Researcher: The starting design is a 70-residue minibinder against a cupin type-2 domain protein from an unclassified Candidatus Bathyarchaeota archaeon.

Target: MRLPVKILKLSEVETKTVLGGPIKVVFDKETADTKYLTFAVGDFNPGEGLKFHLHPESEEIYFILKGSGTVYLGEEKKPINVEPNTAIYIPPNTIHGVKNTGSEKLVIAFFVAPGREESKVVE

Starting binder: QLTPEAAELEKEFDRLLELARQTTDPSKRNLYAFMAVDAMADGGREISDEELRQRFYAELARKHRELQAQ

Predicted complex (target, then binder):
């Protein structure tokens, strides 16, 4: 089955609170009837980010578009400082979170597959 | 000088960093550091002056880097 091509500017996408942070879900099952992917963008003010969570079956990629911050990975929540043009592959069932620990906006692109799985918040 | 509300939240940041320094469990230490950044967001939300807000964030980013170096 061929799916329609969709083109969106981020300014056209509604910001929602996802995992405690401001997220634009650009393409997913709900917005574009995607088969495999969810694509989202977070534009985090300093101190903002996403709660610790995991995806039991889904892979995720973070790609840092702008700014700097800290991604926390694994059961130890190990802090990894990130800068623009950094990609992070997060396997299924891996605890992760992110915070803008810098002083400017942190912009991250998020890719999740399969994209229909709900995140499990972890403390 | 920051607003009274932002100053109180900076105290919470410092308290959480002290908890992180006192624990030997890496997961708890990193969780406390993560929670301290939440206080940074709350404090920044209280500051309407852009220049003061930027200085607040820069100071807390410095404190966070110092914790990571330990």
């Amino acid at each position: 089955m061929r799916l329609p091509v969709k083109i969106l500017k981020l300014s056209e996408v509604e910001t929602k609170t996802v995992l405690g942070g401001p997220i634009k879900v650009v393409f997913d099952k709900e917005t574009a009837d995607t088969k495999y992917l969810t694509f989202a963008v977070g534009d985090f003010n300093p101190g903002e980010g996403l709660k610790f969570h995991l995806h039991p079956e889904s892979e995720e990629i973070y790609f840092i578009l702008k700014g700097s911050g800290t991604v926390y990975l694994g059961e130890e929540k190990k802090p990894i400082n990130v800068e623009p043009n950094t990609a992070i592959y997060i396997p299924p069932n891996t605890i992760h979170g992110v915070k803008n620990t810098g002083s400017e906006k942190l912009v991250i692109a998020f890719f999740v597959a399969p994209g229909r799985e709900e995140s499990k918040v972890v403390e | 000088q920051l607003t009274p509300e932002a100053a109180e939240l900076e105290k919470e940041f410092d308290r959480l960093l002290e908890l992180a320094r006192q624990t030997t469990d890496p997961s708890k230490r990193n969780l406390y550091a993560f929670m301290a950044v939440d206080a940074m967001a709350d404090g920044g939300r209280e500051i309407s002056d852009e220049e003061l807000r930027q200085r607040f964030y820069a100071e807390l980013a410095r404190k966070h880097r110092e914790l990571q170096a330990q």

How does it sit?

Modeller: Binder helix 2 lies across target strand residues F52, Y72 and K99 and reaches the E75–K77 loop. Helix 3 meets target P46 and the T101–S103 loop. Every structure and binding effect we discuss is computed, not measured.

Researcher: Binder S27 hydrogen-bonds to target K77 and the E75 backbone, and rests against E76. With S27->A, does the binder hold on any differently?

Modeller: Yes, it is predicted to hold far better, and this becomes the baseline. A27 keeps only the E76 contact, while binder M40 and A41 gain target G47 and E48. Alanine's preference for helices may outweigh the lost hydrogen bonds.

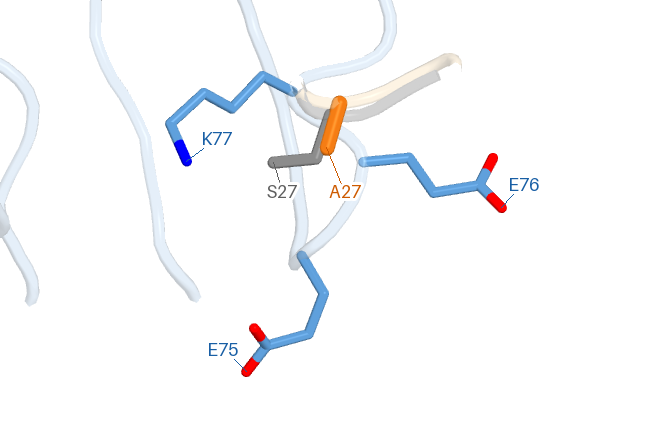
S27->A beside target E75, E76 and K77, with the old side chain gray, the new one orange and target residues blue. Dashes in these pictures mark polar contacts in a single prediction; the discussion ignores those that don't recur across predictions.

Researcher: Binder F34 lies against target F52, Y72 and K99. What is the expected outcome of F34->E?

Modeller: Probably much weaker binding, with no reliable placement on the target. A charged carboxylate likely suits this aromatic patch poorly, even with a lysine nearby.

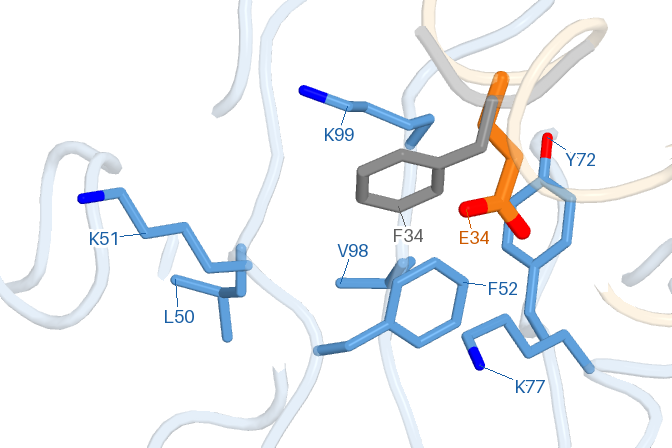
F34->E laid onto the earlier pose, near target F52, Y72 and K99.

Researcher: Binder A61 touches target G102. Should I prioritize A61->E?

Modeller: Yes, predicted binding rises, so it joins the baseline. E61 keeps G102 and hydrogen-bonds to the side chain and backbone of target S103, which plausibly secures that loop.

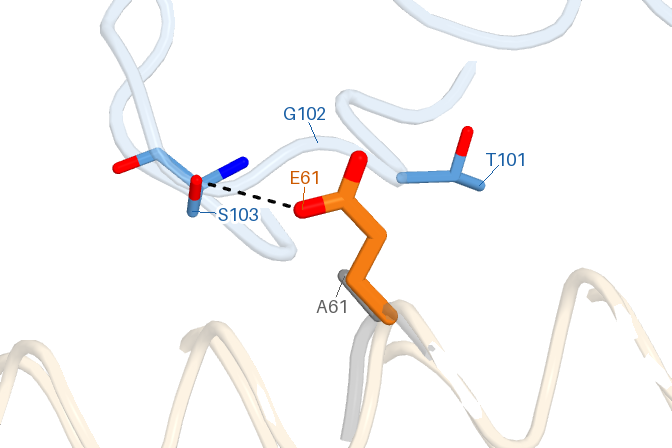
A61->E beside target T101, G102 and S103.

Researcher: Binder Y57 sits against target P46 and S103. Does Y57->I improve or worsen binding?

Modeller: It worsens it greatly in the prediction, leaving no trustworthy pose. Aromatic rings stack well on proline, and branched isoleucine probably cannot replace that flat face.

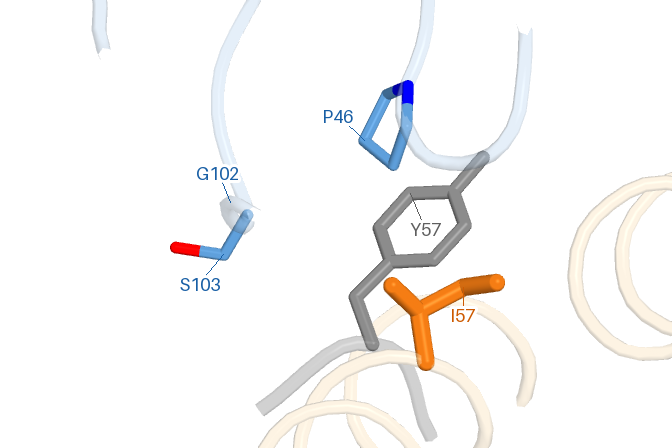
Y57->I near target P46, G102 and S103.

Researcher: T23, in a binder loop, has no lasting target contact. Does T23->S change the hold?

Modeller: Not really; the prediction is about the same, so the baseline stays. S23 also makes no stable contact.

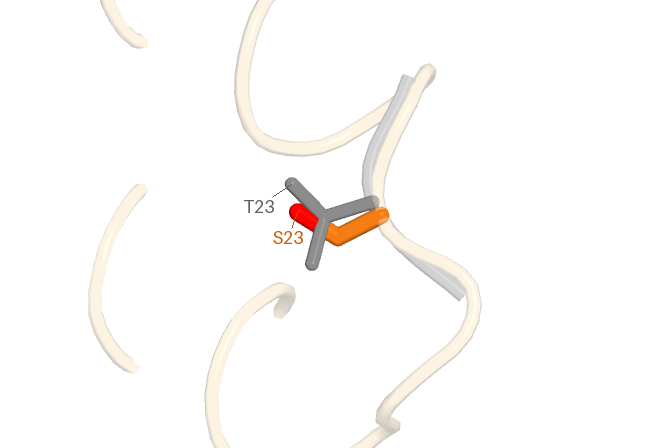
T23->S, with no target residue close enough to draw.

Researcher: Binder M40 leans on target P46. What should I expect from M40->Q?

Modeller: Probably a large loss of binding, and the pose becomes uncertain. Glutamine is similar in length, but its polar amide likely makes a poor partner for the proline ring.

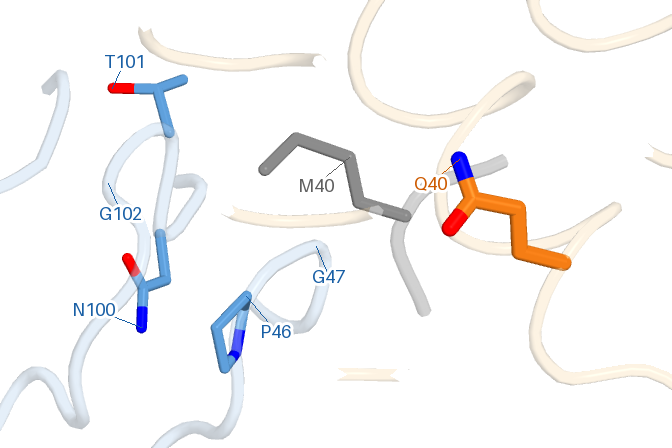
M40->Q laid onto the earlier pose, near target P46, G47 and T101.

Researcher: Back to binder Y57, against target P46 and S103. Is Y57->L worth prioritizing?

Modeller: No, predicted binding falls sharply. L57 keeps no consistent target contact, and binder M40 loses P46 too. Hydrophobic character alone seems insufficient here.

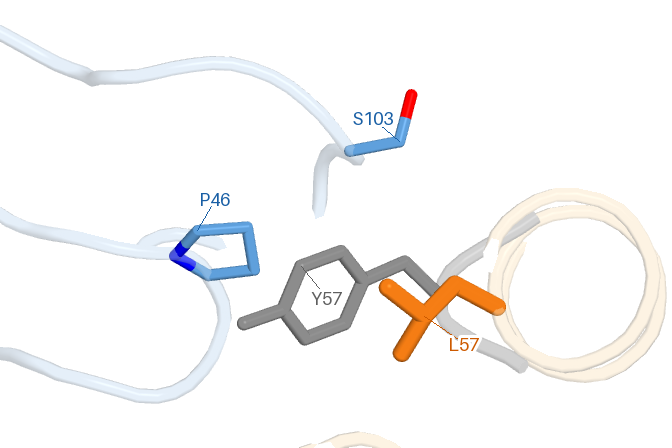
Y57->L near target P46 and S103.

Researcher: Binder F34 covers target F52, Y72 and K99, while Q54 grazes S103 and E104. Is F34->P + Q54->G better or worse?

Modeller: Far worse in the model, with no dependable pose. The pair removes an aromatic ring and puts a helix-destabilizing residue in each binding helix, so I cannot divide the blame.

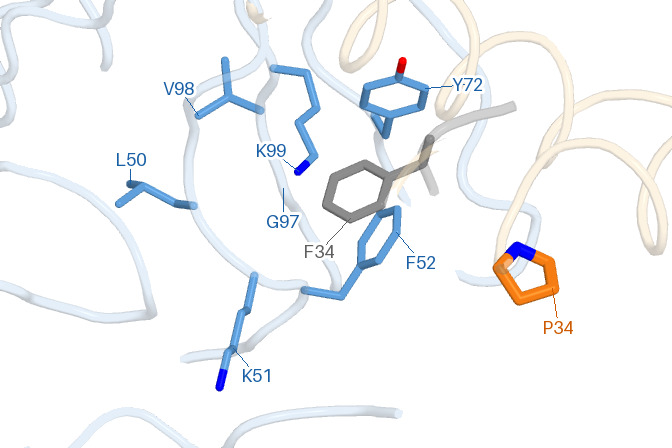
F34->P laid onto the earlier pose, near target F52, Y72 and K99.

Researcher: Binder V37 nestles against target G47, K99 and T101. If we swap in V37->Y, does the hold change?

Modeller: Yes, it is predicted to weaken. Y37 touches the same residues, so the contacts don't explain it. The ring may be too bulky where the helix passes close to the target.

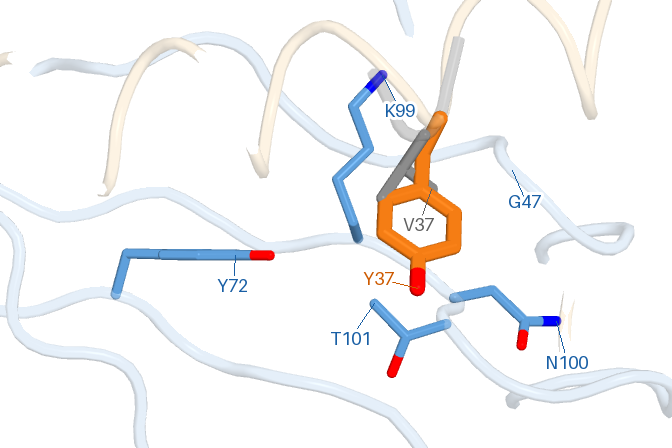
V37->Y beside target G47, K99 and T101.

Researcher: V37 has those same partners, and binder E61 touches target G102 and hydrogen-bonds to S103. What is expected of V37->A + E61->A?

Modeller: Probably improved binding, and the baseline now carries A27, A37 and the original A61. A37 keeps target G47 and K99, A61 touches G102 and S103, and binder F34 gains K51 and G97. Since glutamate at 61 helped earlier, I infer that the smaller residue at 37 lets the helix settle, though this step changes both.

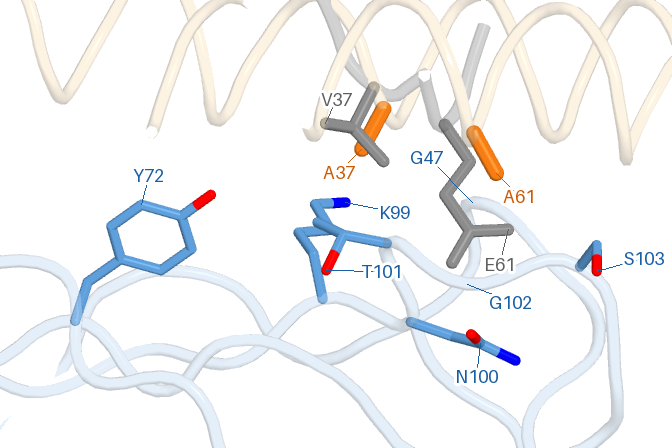
V37->A + E61->A near target G47, K99, G102 and S103.

Researcher: Binder F34 now touches target K51, F52, Y72, G97 and K99, and A58 just brushes S103. Should I prioritize F34->I + A58->S?

Modeller: No, modelled binding falls. I34 gains target K77 but loses K51 and G97, while binder L31 loses F52 and A37 loses G47. S58 still only brushes S103. I suspect the missing ring, but neither mutation is isolated.

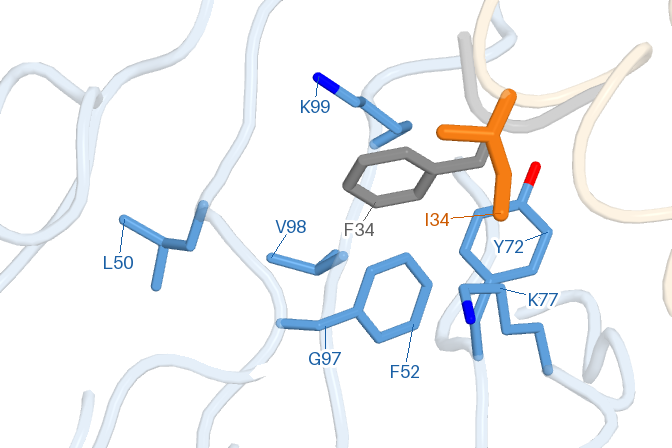
F34->I near target F52, Y72, K77, G97 and K99.

Researcher: Binder D38 and R45 form salt bridges with target K99 and E48, respectively. Does D38->L + R45->P help or hurt?

Modeller: It is predicted to hurt badly, with no credible pose. Both charges disappear and proline may distort helix 2. Either mutation could be responsible.

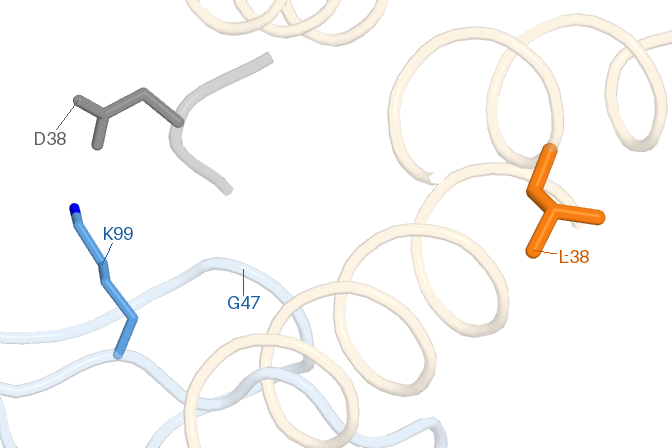
D38->L laid onto the earlier pose, near target G47 and K99.

Researcher: Binder Y57 still meets target P46 and S103. On this baseline, does Y57->L alter the hold?

Modeller: Yes, the predicted hold weakens, though less severely than before. L57 keeps P46 but loses S103, and binder M40 gains T101. Tyrosine seems better shaped to span both partners.

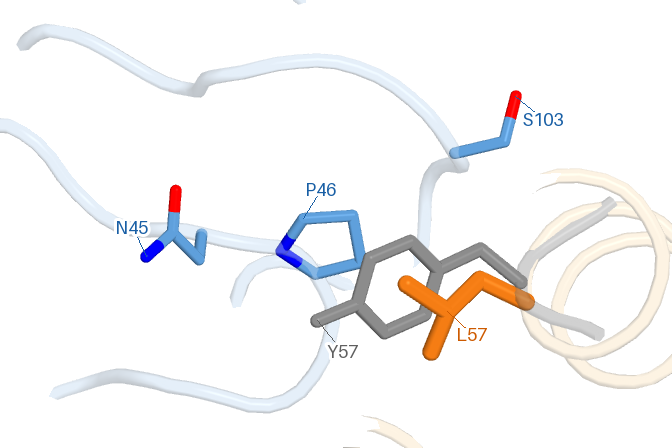
Y57->L near target N45, P46 and S103.

Researcher: Binder D38 pairs with target K99, and H64 rests on T101. What is the likely outcome of D38->S + H64->R?

Modeller: Much weaker predicted binding. S38 hydrogen-bonds to K99, and R64 keeps T101 and adds a hydrogen bond to target T70. However, binder A37 loses G47 and A61 loses S103. This step alone cannot separate the mutations.

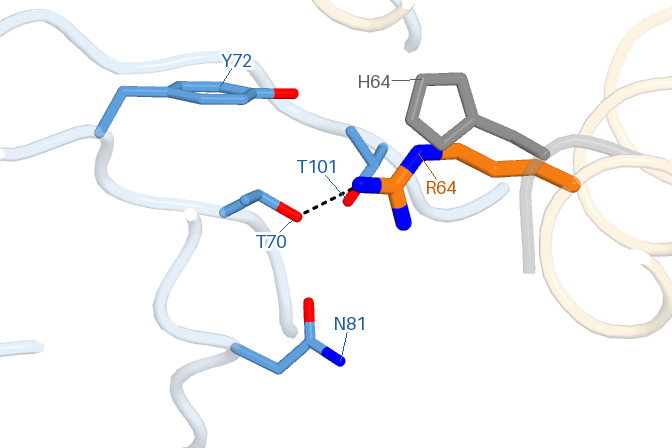
H64->R near target T70, Y72, N81 and T101.

Researcher: Should I prioritize D38->S by itself, at that salt bridge to target K99?

Modeller: There is no particular reason to; predicted binding is about unchanged, and we keep D38. A hydrogen bond from S38 to K99 apparently suffices. That points to H64->R in the previous step, alone or in combination, perhaps because long, charged arginine unsettles helix 3.

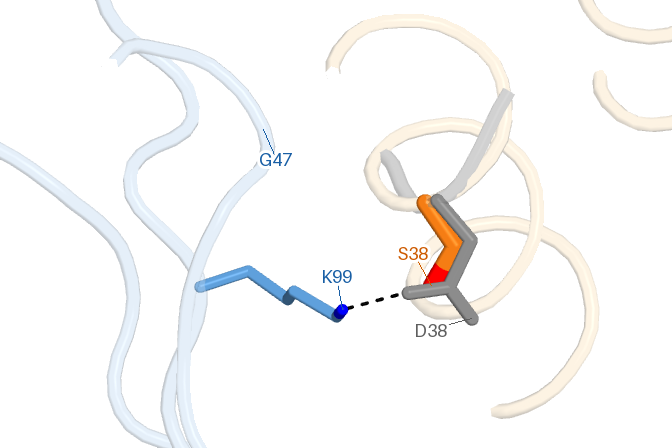
D38->S near target G47 and K99.

Researcher: Binder N30 hydrogen-bonds to the backbone of target E76 and K77, and touches K77 and P79. Does N30->W improve or worsen binding?

Modeller: Neither; it looks neutral in the prediction, so N30 stays. W30 lies against target Y72, K77 and P79, and binder Q68 gains a hydrogen bond to Y72. The added packing may offset the lost backbone bonds.

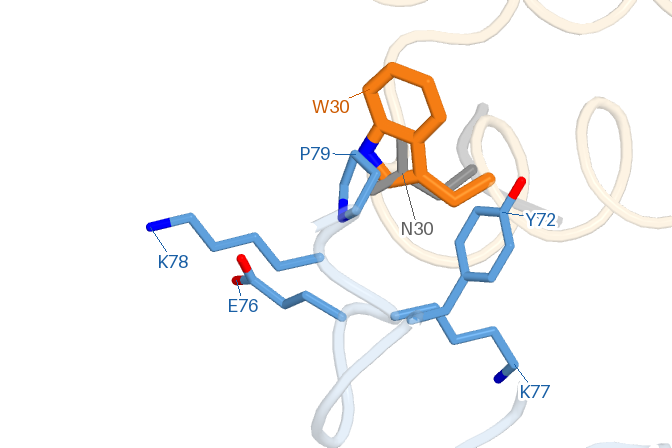
N30->W near target Y72, E76, K77 and P79.

Researcher: Binder A61 touches target G102 and S103. Does A61->Y hold any differently?

Modeller: Yes, it is predicted to hold far less well. Y61 adds target T101, but binder Q54 loses its hydrogen bond to the S103 backbone. A rigid ring may crowd a loop that accommodates alanine or flexible glutamate.

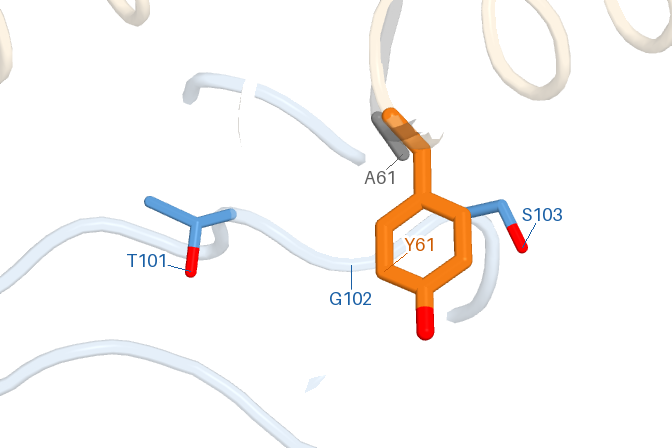
A61->Y beside target T101, G102 and S103.

Researcher: Binder N30 bonds to the target's E76–K77 backbone and touches P79, while A61 meets G102 and S103. What do you expect from N30->L + A61->V?

Modeller: Probably greatly diminished binding. L30 touches target Y72 and K77 without those hydrogen bonds, and V61 keeps alanine's partners. Binder A27 loses E76, L31 loses F52 and F34 loses K51, suggesting that helix 2 shifts. Neither mutation can be singled out.

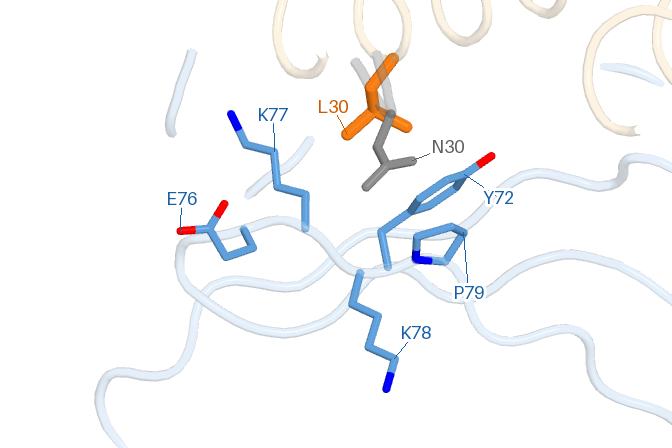
N30->L near target Y72, E76, K77 and P79.

Researcher: Which design comes out best overall?

Modeller: The one carrying S27->A + V37->A, predicted to bind far better than the start, with a confidently modelled interface.

Final binder: QLTPEAAELEKEFDRLLELARQTTDPAKRNLYAFMAADAMADGGREISDEELRQRFYAELARKHRELQAQ

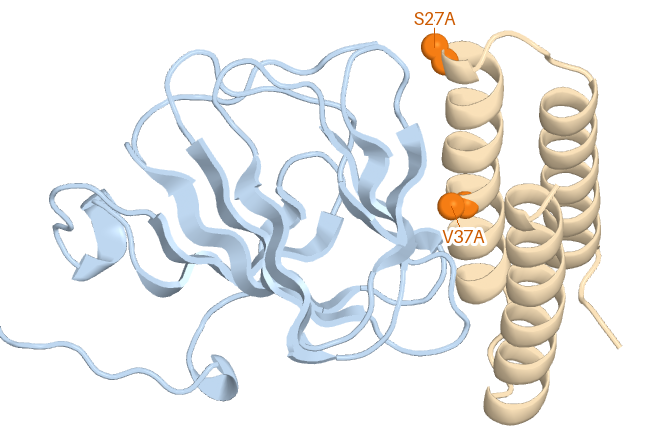
The final complex, with the target pale blue, the binder pale orange and the side chains that differ from the start as orange spheres.

Researcher: So what does this target want from a binder?

Modeller: The predictions favor phenylalanine at binder position 34 against target F52, Y72 and K99, with nonpolar M40 and aromatic Y57 against target P46. They favor alanine at 27 and 37, and keeping H64 beside target T101. Position 61 suits alanine, or glutamate in the V37 background. There is latitude at 38, where aspartate or serine can engage target K99, and at 30, which takes asparagine or tryptophan.

They argue against a charge at 34, glutamine at 40, aliphatic replacements at 57, tyrosine at 37 or 61, and probably arginine at 64. Helix prolines also look risky, though they appear only alongside other mutations.